# Pairing a helical minibinder with a PhoU domain protein

A protein surface that mixes oily and charged side chains poses a chemical problem: a binder must shield the nonpolar parts from water without stranding polar groups. The helical site studied here, on a PhoU domain-containing protein from a Thermoprotei archaeon, presented such a mixture. All structures and outcomes below were computed, and none was tested in the laboratory.

Target sequence: MVLLSVLGIDFRRWARGLASLLYEFSKACEGVSGNSGVEGVEELIQVLRVDCLRCAEVLRVFLHVDYTDDYRLYVDSIGEGLVRSAVGALDKLSRLRVGGEEFRDALLDLKSFTKQVEVVVELFSKILDPPASPALRSIAALFRFHQELIDELLKGGSPLKSELKV

Starting minibinder, 87 residues: MTIREKFERKVREFREFLRENFGDNPDYENIEEAYEKVLAPDDSDFFRLFKRIAREDGESFISVHDEYADLLTEFWIDLLRELEARR

Predicted complex (target, then binder):
């Protein structure tokens, strides 16, 4: 808190941007739901949708911020390049019917997105007092789950195929 | 035992820990300690955690994830409301 303020960083505006980004990304996930023909992708999209929405809710509630229509504010919360590549990845995953290099690249773009969200939420958890700190830290861990799920898809496995029958 | 039942048991243990160690008016740092010691999962790798619980309960691990995320979010929001009501 104090250190970021000294550096001229307005973390509340940053958090507002991130919350807005996650809310909009959850809507993007909903918009492509049910379109994928590749096994495991629909499950990934739904996990991303839910966790982005929940993280946005926690940020709003704990930091007393509202969503913004300021496009620059929310894409800059994790970087416009990552946002654009993640949205592009959702589109690609919804259109692709087979695995391959384009499919793999889309998964890697989503992984980079989820990693950066984890990093930024973890940073917020380190500068905020309890109960916000542990709340955000526990939510950030869900984005690590996304990265592991993506890694399983990249191996050609479907996490759902082996979940219950081992 | 379902993920809901496991989580609700941990919440009861969390509240007992707070009362026994910090009394009726825990401060925010007491709450963080109680969370980390009692309610936080022993394994911070949620992929392994959700797969294990799903195997034990005969559920998909995506279903376990969705319910856990809801329970966790609800827990923190409810706790924040309680603390703000005391102020």
């Amino acid at each position: 808190m104090v250190l970021l303020s000294v550096l001229g960083i307005d973390f509340r505006r940053w958090a507002r941007g991130l919350a807005s980004l996650l809310y909009e990304f959850s809507k993007a996930c909903e918009g492509v739901s049910g379109n994928s023909g590749v096994e495991g992708v629909e499950e990934l999209i739904q996990v991303l949708r839910v966790d982005c929405l929940r993280c946005a809710e926690v940020l709003r509630v704990f930091l007393h911020v509202d969503y913004t229509d300021d496009y620059r504010l929310y894409v800059d919360s994790i970087g416009e390049g990552l946002v654009r590549s993640a949205v592009g990845a959702l589109d690609k995953l919804s259109r692709l019917r087979v695995g391959g290099e384009e499919f793999r690249d889309a998964l890697l773009d989503l992984k980079s997105f989820t990693k950066q969200v984890e990093v930024v939420v973890e940073l917020f958890s380190k500068i905020l007092d309890p109960p916000a700190s542990p709340a955000l830290r526990s939510i950030a861990a869900l984005f690590r789950f996304h990265q592991e799920l993506i890694d399983e898809l990249l191996k050609g496995g479907s996490p759902l195929k082996s979940e219950l029958k081992v | 035992m379902t993920i809901r039942e496991k989580f609700e048991r941990k919440v009861r243990e969390f509240r007992e820990f707070l009362r026994e160690n910090f009394g009726d008016n825990p401060d925010y740092e007491n709450i963080e300690e109680a969370y980390e010691k009692v309610l936080a999962p022993d394994d911070s790798d949620f992929f392994r955690l959700f797969k294990r619980i799903a195997r034990e309960d005969g559920e998909s691990f995506i279903s376990v994830h969705d319910e856990y995320a809801d329970l966790l979010t609800e827990f923190w929001i409810d706790l924040l409301r309680e603390l703000e009501a005391r102020r």

At the start, binder helix 2 lay against target P130, P131, P134 and R137, and helix 3 covered the surface around target L142 and F145. Helix 4 ran past target V47, D51 and R54 toward V61 and F62. Each design was built on, and compared with, the best one so far, called the reference.

## 1. Binder position 57

D57S was predicted to strengthen binding. Neither aspartate nor serine held a steady target contact from this position in helix 3. Elsewhere, binder D66 gained a hydrogen bond to target Q46, while a few contacts disappeared, including a backbone hydrogen bond between binder F61 and target E163. These shifts did not clearly explain the gain. D57S was carried forward.

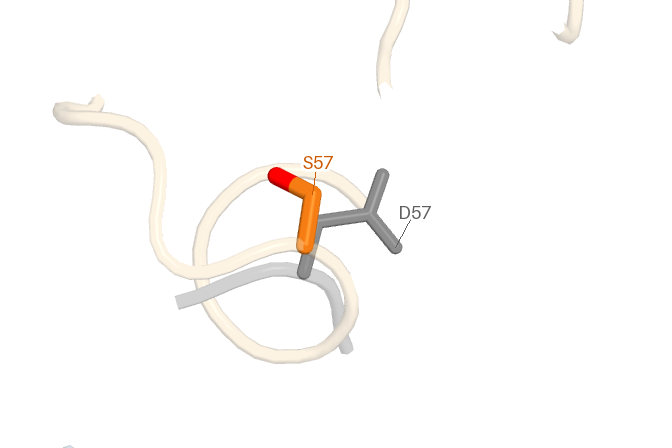
D57S, with no target residue near enough to draw; close-ups show the old side chain in gray, the new one in orange and target residues in blue. Each close-up shows one of several predicted models, with close polar atoms joined by dashes; the description keeps to bonds found in a majority of the models.

## 2. Binder position 76

With W76F, predicted affinity was much lower. The helix 4 tryptophan had rested against target F62, P134 and A135 and hydrogen-bonded to S138. Phenylalanine is also aromatic, but it is smaller and has no ring NH. No reliable bound arrangement emerged, so its contacts could not be compared.

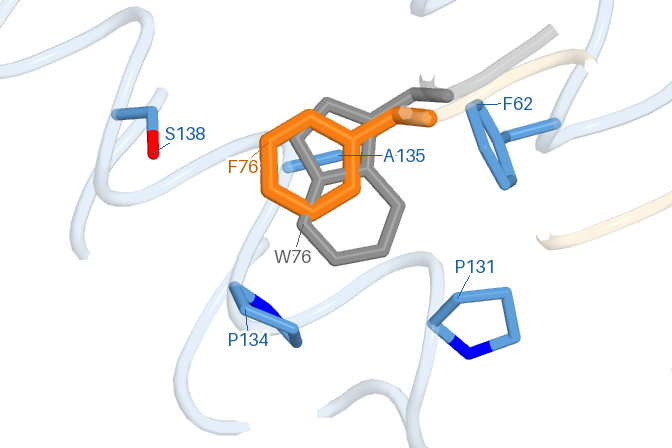
W76F with target F62, P131, P134, A135 and S138.

## 3. Binder positions 54 and 80

Together, A54S and L80I were expected to reduce affinity greatly. Position 54, in helix 3, had no lasting target contact in either form. In helix 4, L80 had touched target V61 and F62, whereas isoleucine touched F62 and P131. Branching nearer the backbone may have spoiled the fit, or serine may have destabilized its helix; the two effects could not be separated.

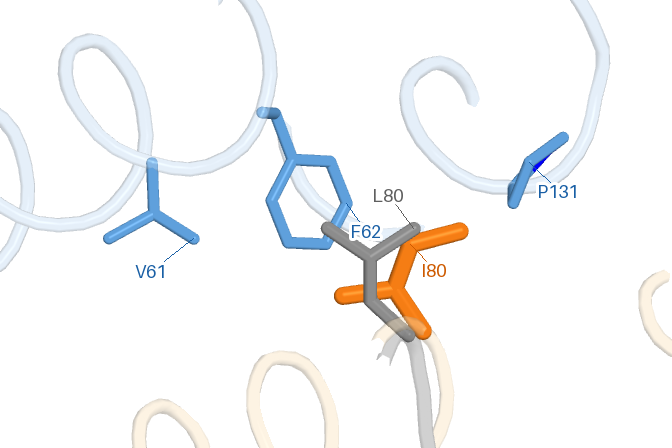
L80I with target V61, F62 and P131.

## 4. Binder position 50

The modelled interface deteriorated sharply with F50R. The helix 3 phenylalanine had lain against target F145, but arginine only grazed L142, and neighbouring binder F46 lost target A141 and L142. A charged group probably suited this nonpolar patch poorly, since it had no partner to compensate for leaving water.

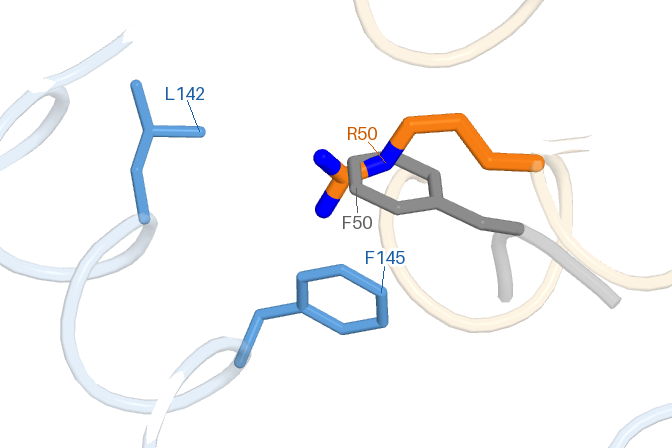
F50R with target L142 and F145.

## 5. Binder positions 28 and 72

The design with Y28P and L72K was predicted to bind more tightly. In helix 2, proline kept the tyrosine's contact with target P130 but not P131. In helix 4, lysine preserved the leucine's packing against target S138 and I139 and added hydrogen bonds to the side chain and backbone of S138. Binder D43 also gained a hydrogen bond to that serine.

Lysine's hydrocarbon stem and polar tip plausibly suited this mixed surface, although neither change was tried alone. Both entered the reference.

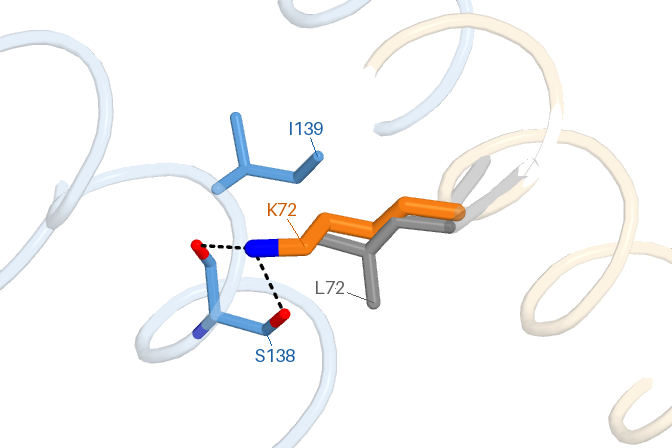
L72K with target S138 and I139.

## 6. Binder positions 60 and 76

S60V with W76M was predicted to weaken binding severely. The loop serine had just brushed target L164 and V166, and valine made no steady contact. Methionine kept only target A135 among the tryptophan's partners, and the binder shifted on the target. Losing the broad ring was a likely cause, though valine may have contributed.

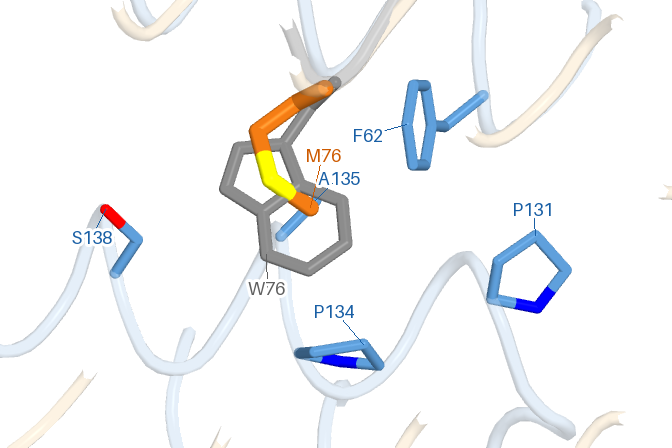
W76M with target F62, P131, P134, A135 and S138.

## 7. Binder position 76

W76L was expected to reduce affinity substantially. Leucine still reached target F62 and A135, but lost P134 and both the packing and the hydrogen bond at S138. Together with the phenylalanine result, this suggested that hydrophobicity alone was insufficient and that the site favored tryptophan's large, flat shape.

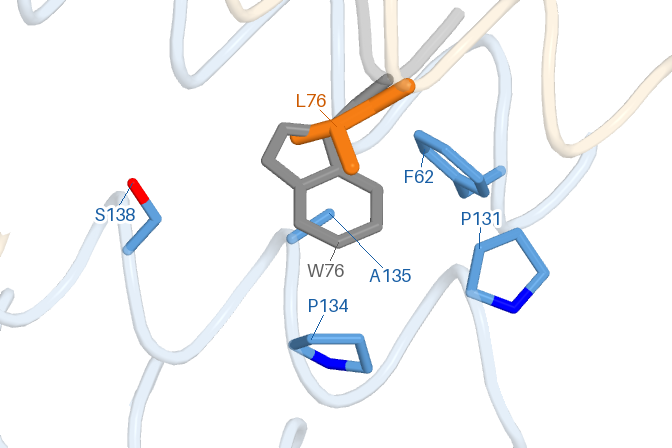
W76L with target F62, P131, P134, A135 and S138.

## 8. Binder position 73

Predicted affinity was lower with T73I. The helix 4 threonine had leaned on target R54; isoleucine did so too and also reached V58 and I139. Binder L80 meanwhile exchanged target V61 for P131. The extra bulk may have nudged the helix out of place, so touching more residues need not mean fitting better.

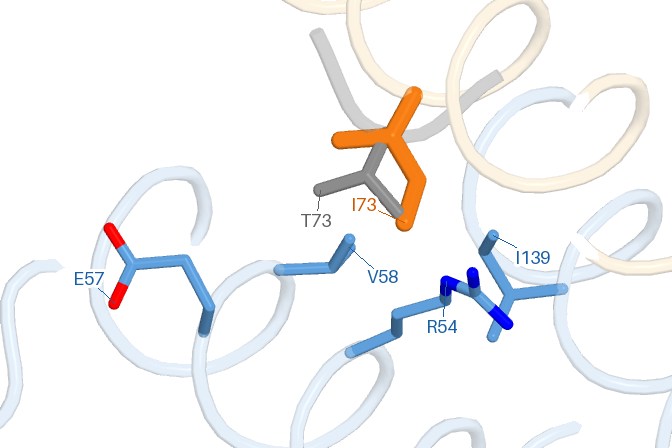
T73I with target R54, E57, V58 and I139.

## 9. Binder positions 47 and 50

Combining F47I and F50R made the modelled interface deteriorate markedly. In helix 3, F47 had spanned target F145, E148, L149, E152 and L160, whereas isoleucine met only F145 and V166. Arginine again gave up target F145 and scarcely reached L142. Because F50R alone had carried a large penalty, the cost of F47I remained uncertain.

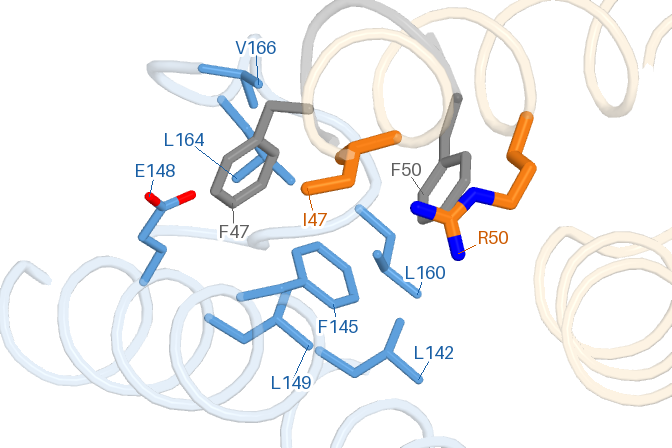
F47I and F50R with target L142, F145, E148, L149, L160, L164 and V166.

## 10. Binder position 66

D66N left predicted affinity about the same. The helix 4 aspartate had hydrogen-bonded to target Q46. Asparagine instead settled against target V50, which binder H65 no longer touched. Neither the negative charge nor the hydrogen bond appeared essential, and the reference kept D66.

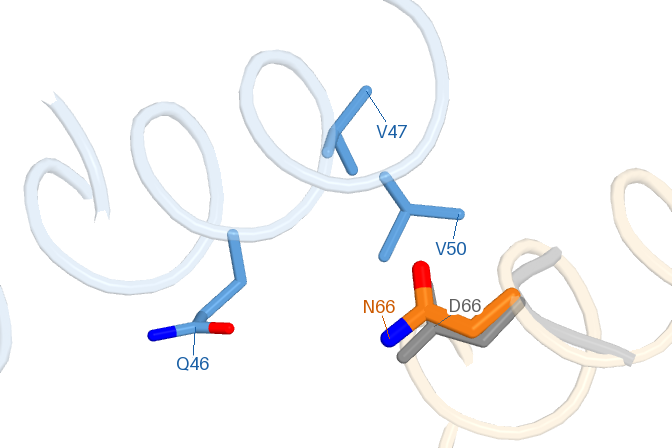
D66N with target Q46, V47 and V50.

## 11. Binder position 66

With D66V, the modelled interface neither improved nor deteriorated appreciably. Valine also traded the hydrogen bond to target Q46 for contact with V50. Charged, neutral polar and nonpolar side chains had now fared alike, suggesting a tolerant position. The reference stayed unchanged.

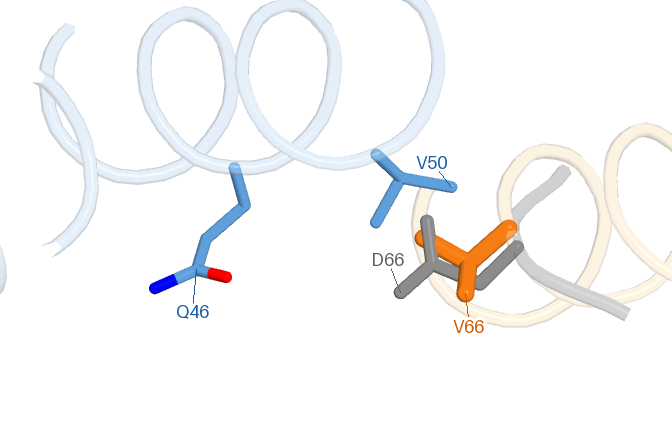
D66V with target Q46 and V50.

## 12. Binder positions 28 and 61

The design carrying P28K and F61L was predicted to bind more weakly. Lysine retained target P130 and added a salt bridge to D129. In helix 4, F61 had bridged target F145 and L164, but leucine reached only F145. The reduced packing, or the loss of proline's rigidity, may have outweighed an ion pair that had to compete with water.

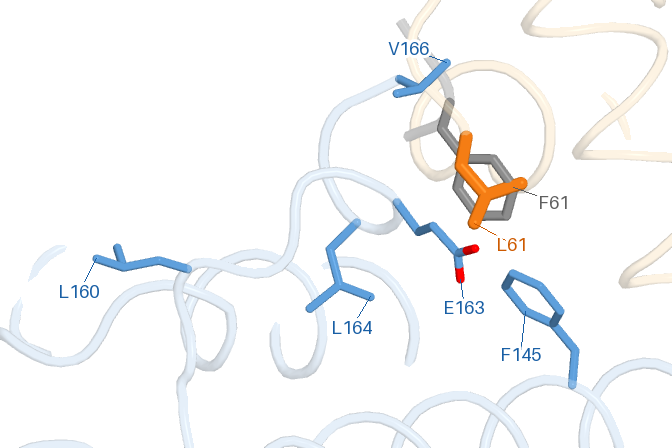
F61L with target F145, L160, E163, L164 and V166.

## 13. Binder positions 28 and 76

P28V and W76M together gave a far lower predicted affinity. Valine touched target P130, as proline had. Methionine met target P134 and A135 but left F62 and S138, and binder K72 lost its hydrogen bond to the backbone of target S138. The earlier tryptophan replacements made W76M the likelier cause, without excluding an effect of P28V.

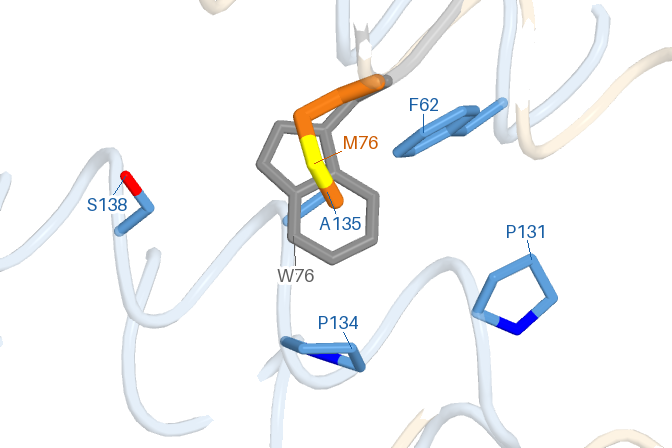
W76M with target F62, P131, P134, A135 and S138.

## 14. Binder positions 61 and 62

F61L paired with I62L was predicted to weaken binding. This time L61 kept target L164 and lost F145. Next to it in helix 4, I62 had packed against target E43 and L164, while leucine only skimmed V47 and L164. In both designs containing F61L, leucine held just one of the ring's two partners, hinting that it was too short, although it was never tested alone.

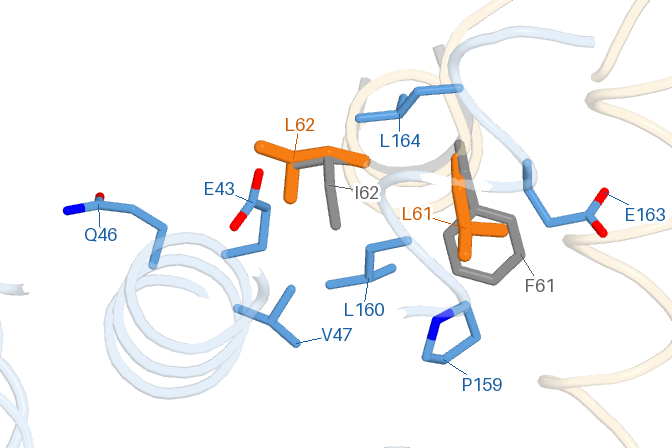
F61L and I62L with target E43, Q46, V47, P159, L160, E163 and L164.

## 15. Binder positions 32 and 43

E32I with D43S was expected to reduce affinity by a wide margin. Both changes lay in helix 2. I32 kept target P130 and gained P134, but could not form the glutamate's salt bridge to R137. S43 lost the aspartate's hydrogen bond to target S138 and its contact with A141. Added nonpolar contact apparently could not make up for these losses, whose separate costs were unknown.

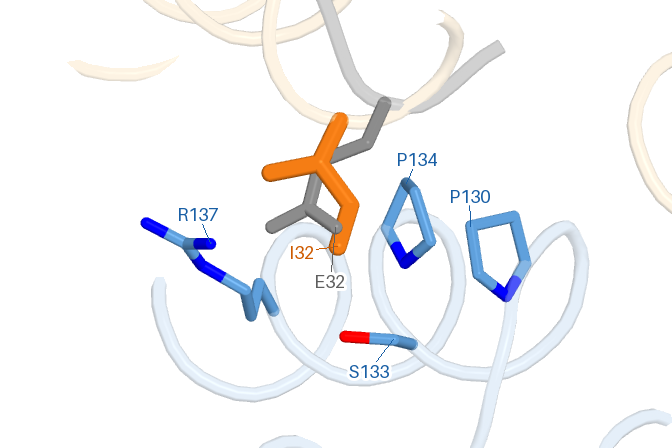
E32I with target P130, S133, P134 and R137.

## 16. Binder positions 28 and 47

The modelled interface deteriorated with P28K and F47Y. Lysine again paired with target D129. Tyrosine kept target F145 and L149 and hydrogen-bonded to S162 and the backbone of P159, but left E148, E152 and L160. Binder D45 also came near the like-charged target E148. Accommodating the hydroxyl may have displaced the ring, though P28K could also have been responsible.

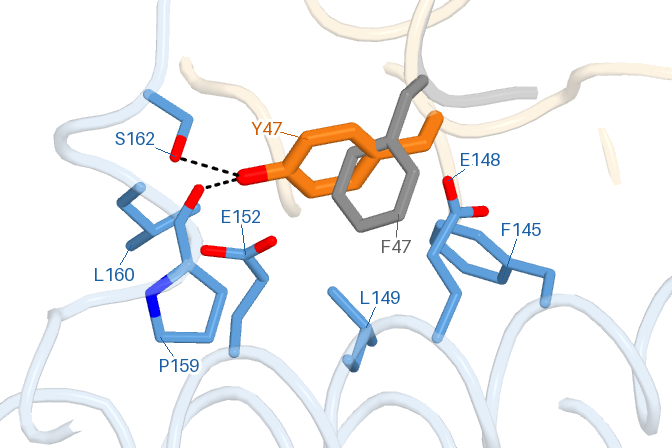
F47Y with target F145, E148, L149, E152, P159, L160 and S162.

## 17. Binder positions 43 and 69

D43E and A69M together were expected to enhance affinity. Glutamate kept the hydrogen bond to target S138 while giving up A141. In helix 4, A69 had hardly reached target V50, D51, R54 and L142, and methionine packed against all four. Its flexible side chain plausibly filled a gap, though the gain could not be assigned to it alone.

The improvement came even though binder W76 lost its hydrogen bond to target S138, suggesting that the tryptophan mattered chiefly for its shape. Both changes joined the reference.

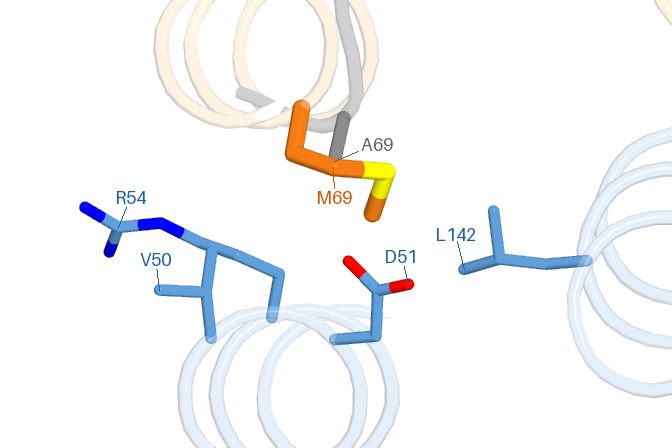
A69M with target V50, D51, R54 and L142.

## 18. Binder positions 28 and 65

With P28E and H65R, the design was predicted to bind much more weakly. Glutamate maintained contact with target P130. In helix 4, H65 had nestled against target V47, V50 and D51, hydrogen-bonding to the last. Arginine formed a salt bridge to target D51 but lost that packing and approached the positive R54. Repulsion and poorer fit probably contributed, though P28E was not ruled out.

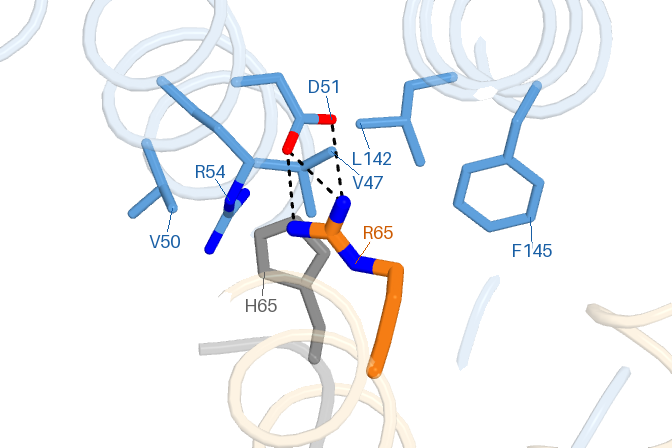
H65R with target V47, V50, D51, R54, L142 and F145.

## What the target wants from a binder

Design 17 was the best overall, carrying Y28P, D43E, D57S, A69M and L72K. Its interface was modelled with confidence, and its predicted affinity was far higher than that of the starting design.

Final sequence: MTIREKFERKVREFREFLRENFGDNPDPENIEEAYEKVLAPDESDFFRLFKRIARESGESFISVHDEYMDLKTEFWIDLLRELEARR

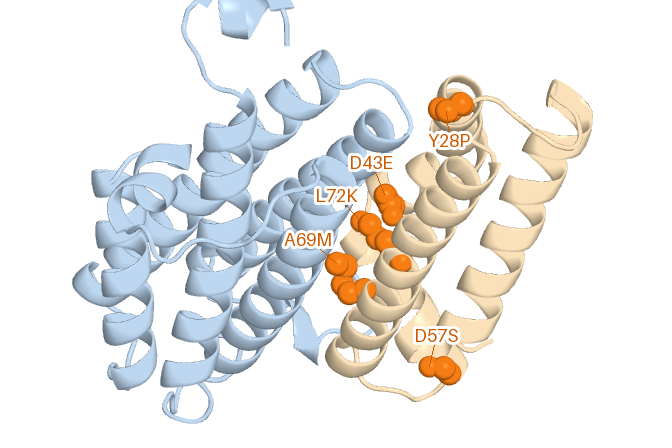
The final complex, with the target in pale blue, the binder in pale orange and side chains that differ from the start as orange spheres.

The predictions most clearly favored two aromatic anchors on the binder: tryptophan at 76, against target F62, P134, A135 and S138, and phenylalanine at 50, against target F145. Evidence from paired changes also supported binder F47, F61, I62 and L80 on nonpolar patches, and a long, flexible methionine at 69 beside target V50 and L142.

At polar spots, the favored designs offered binder K72 and E43 to target S138, binder E32 to target R137, and a compact histidine at 65 to target D51. Binder position 73 preferred threonine to isoleucine, position 57 preferred serine to aspartate, and position 66 was permissive.

The predictions argued against shrinking the tryptophan, putting charge on the patch around target F145, or bringing a positive group close to target R54. They also cautioned against giving up close packing to gain a salt bridge or hydrogen bond.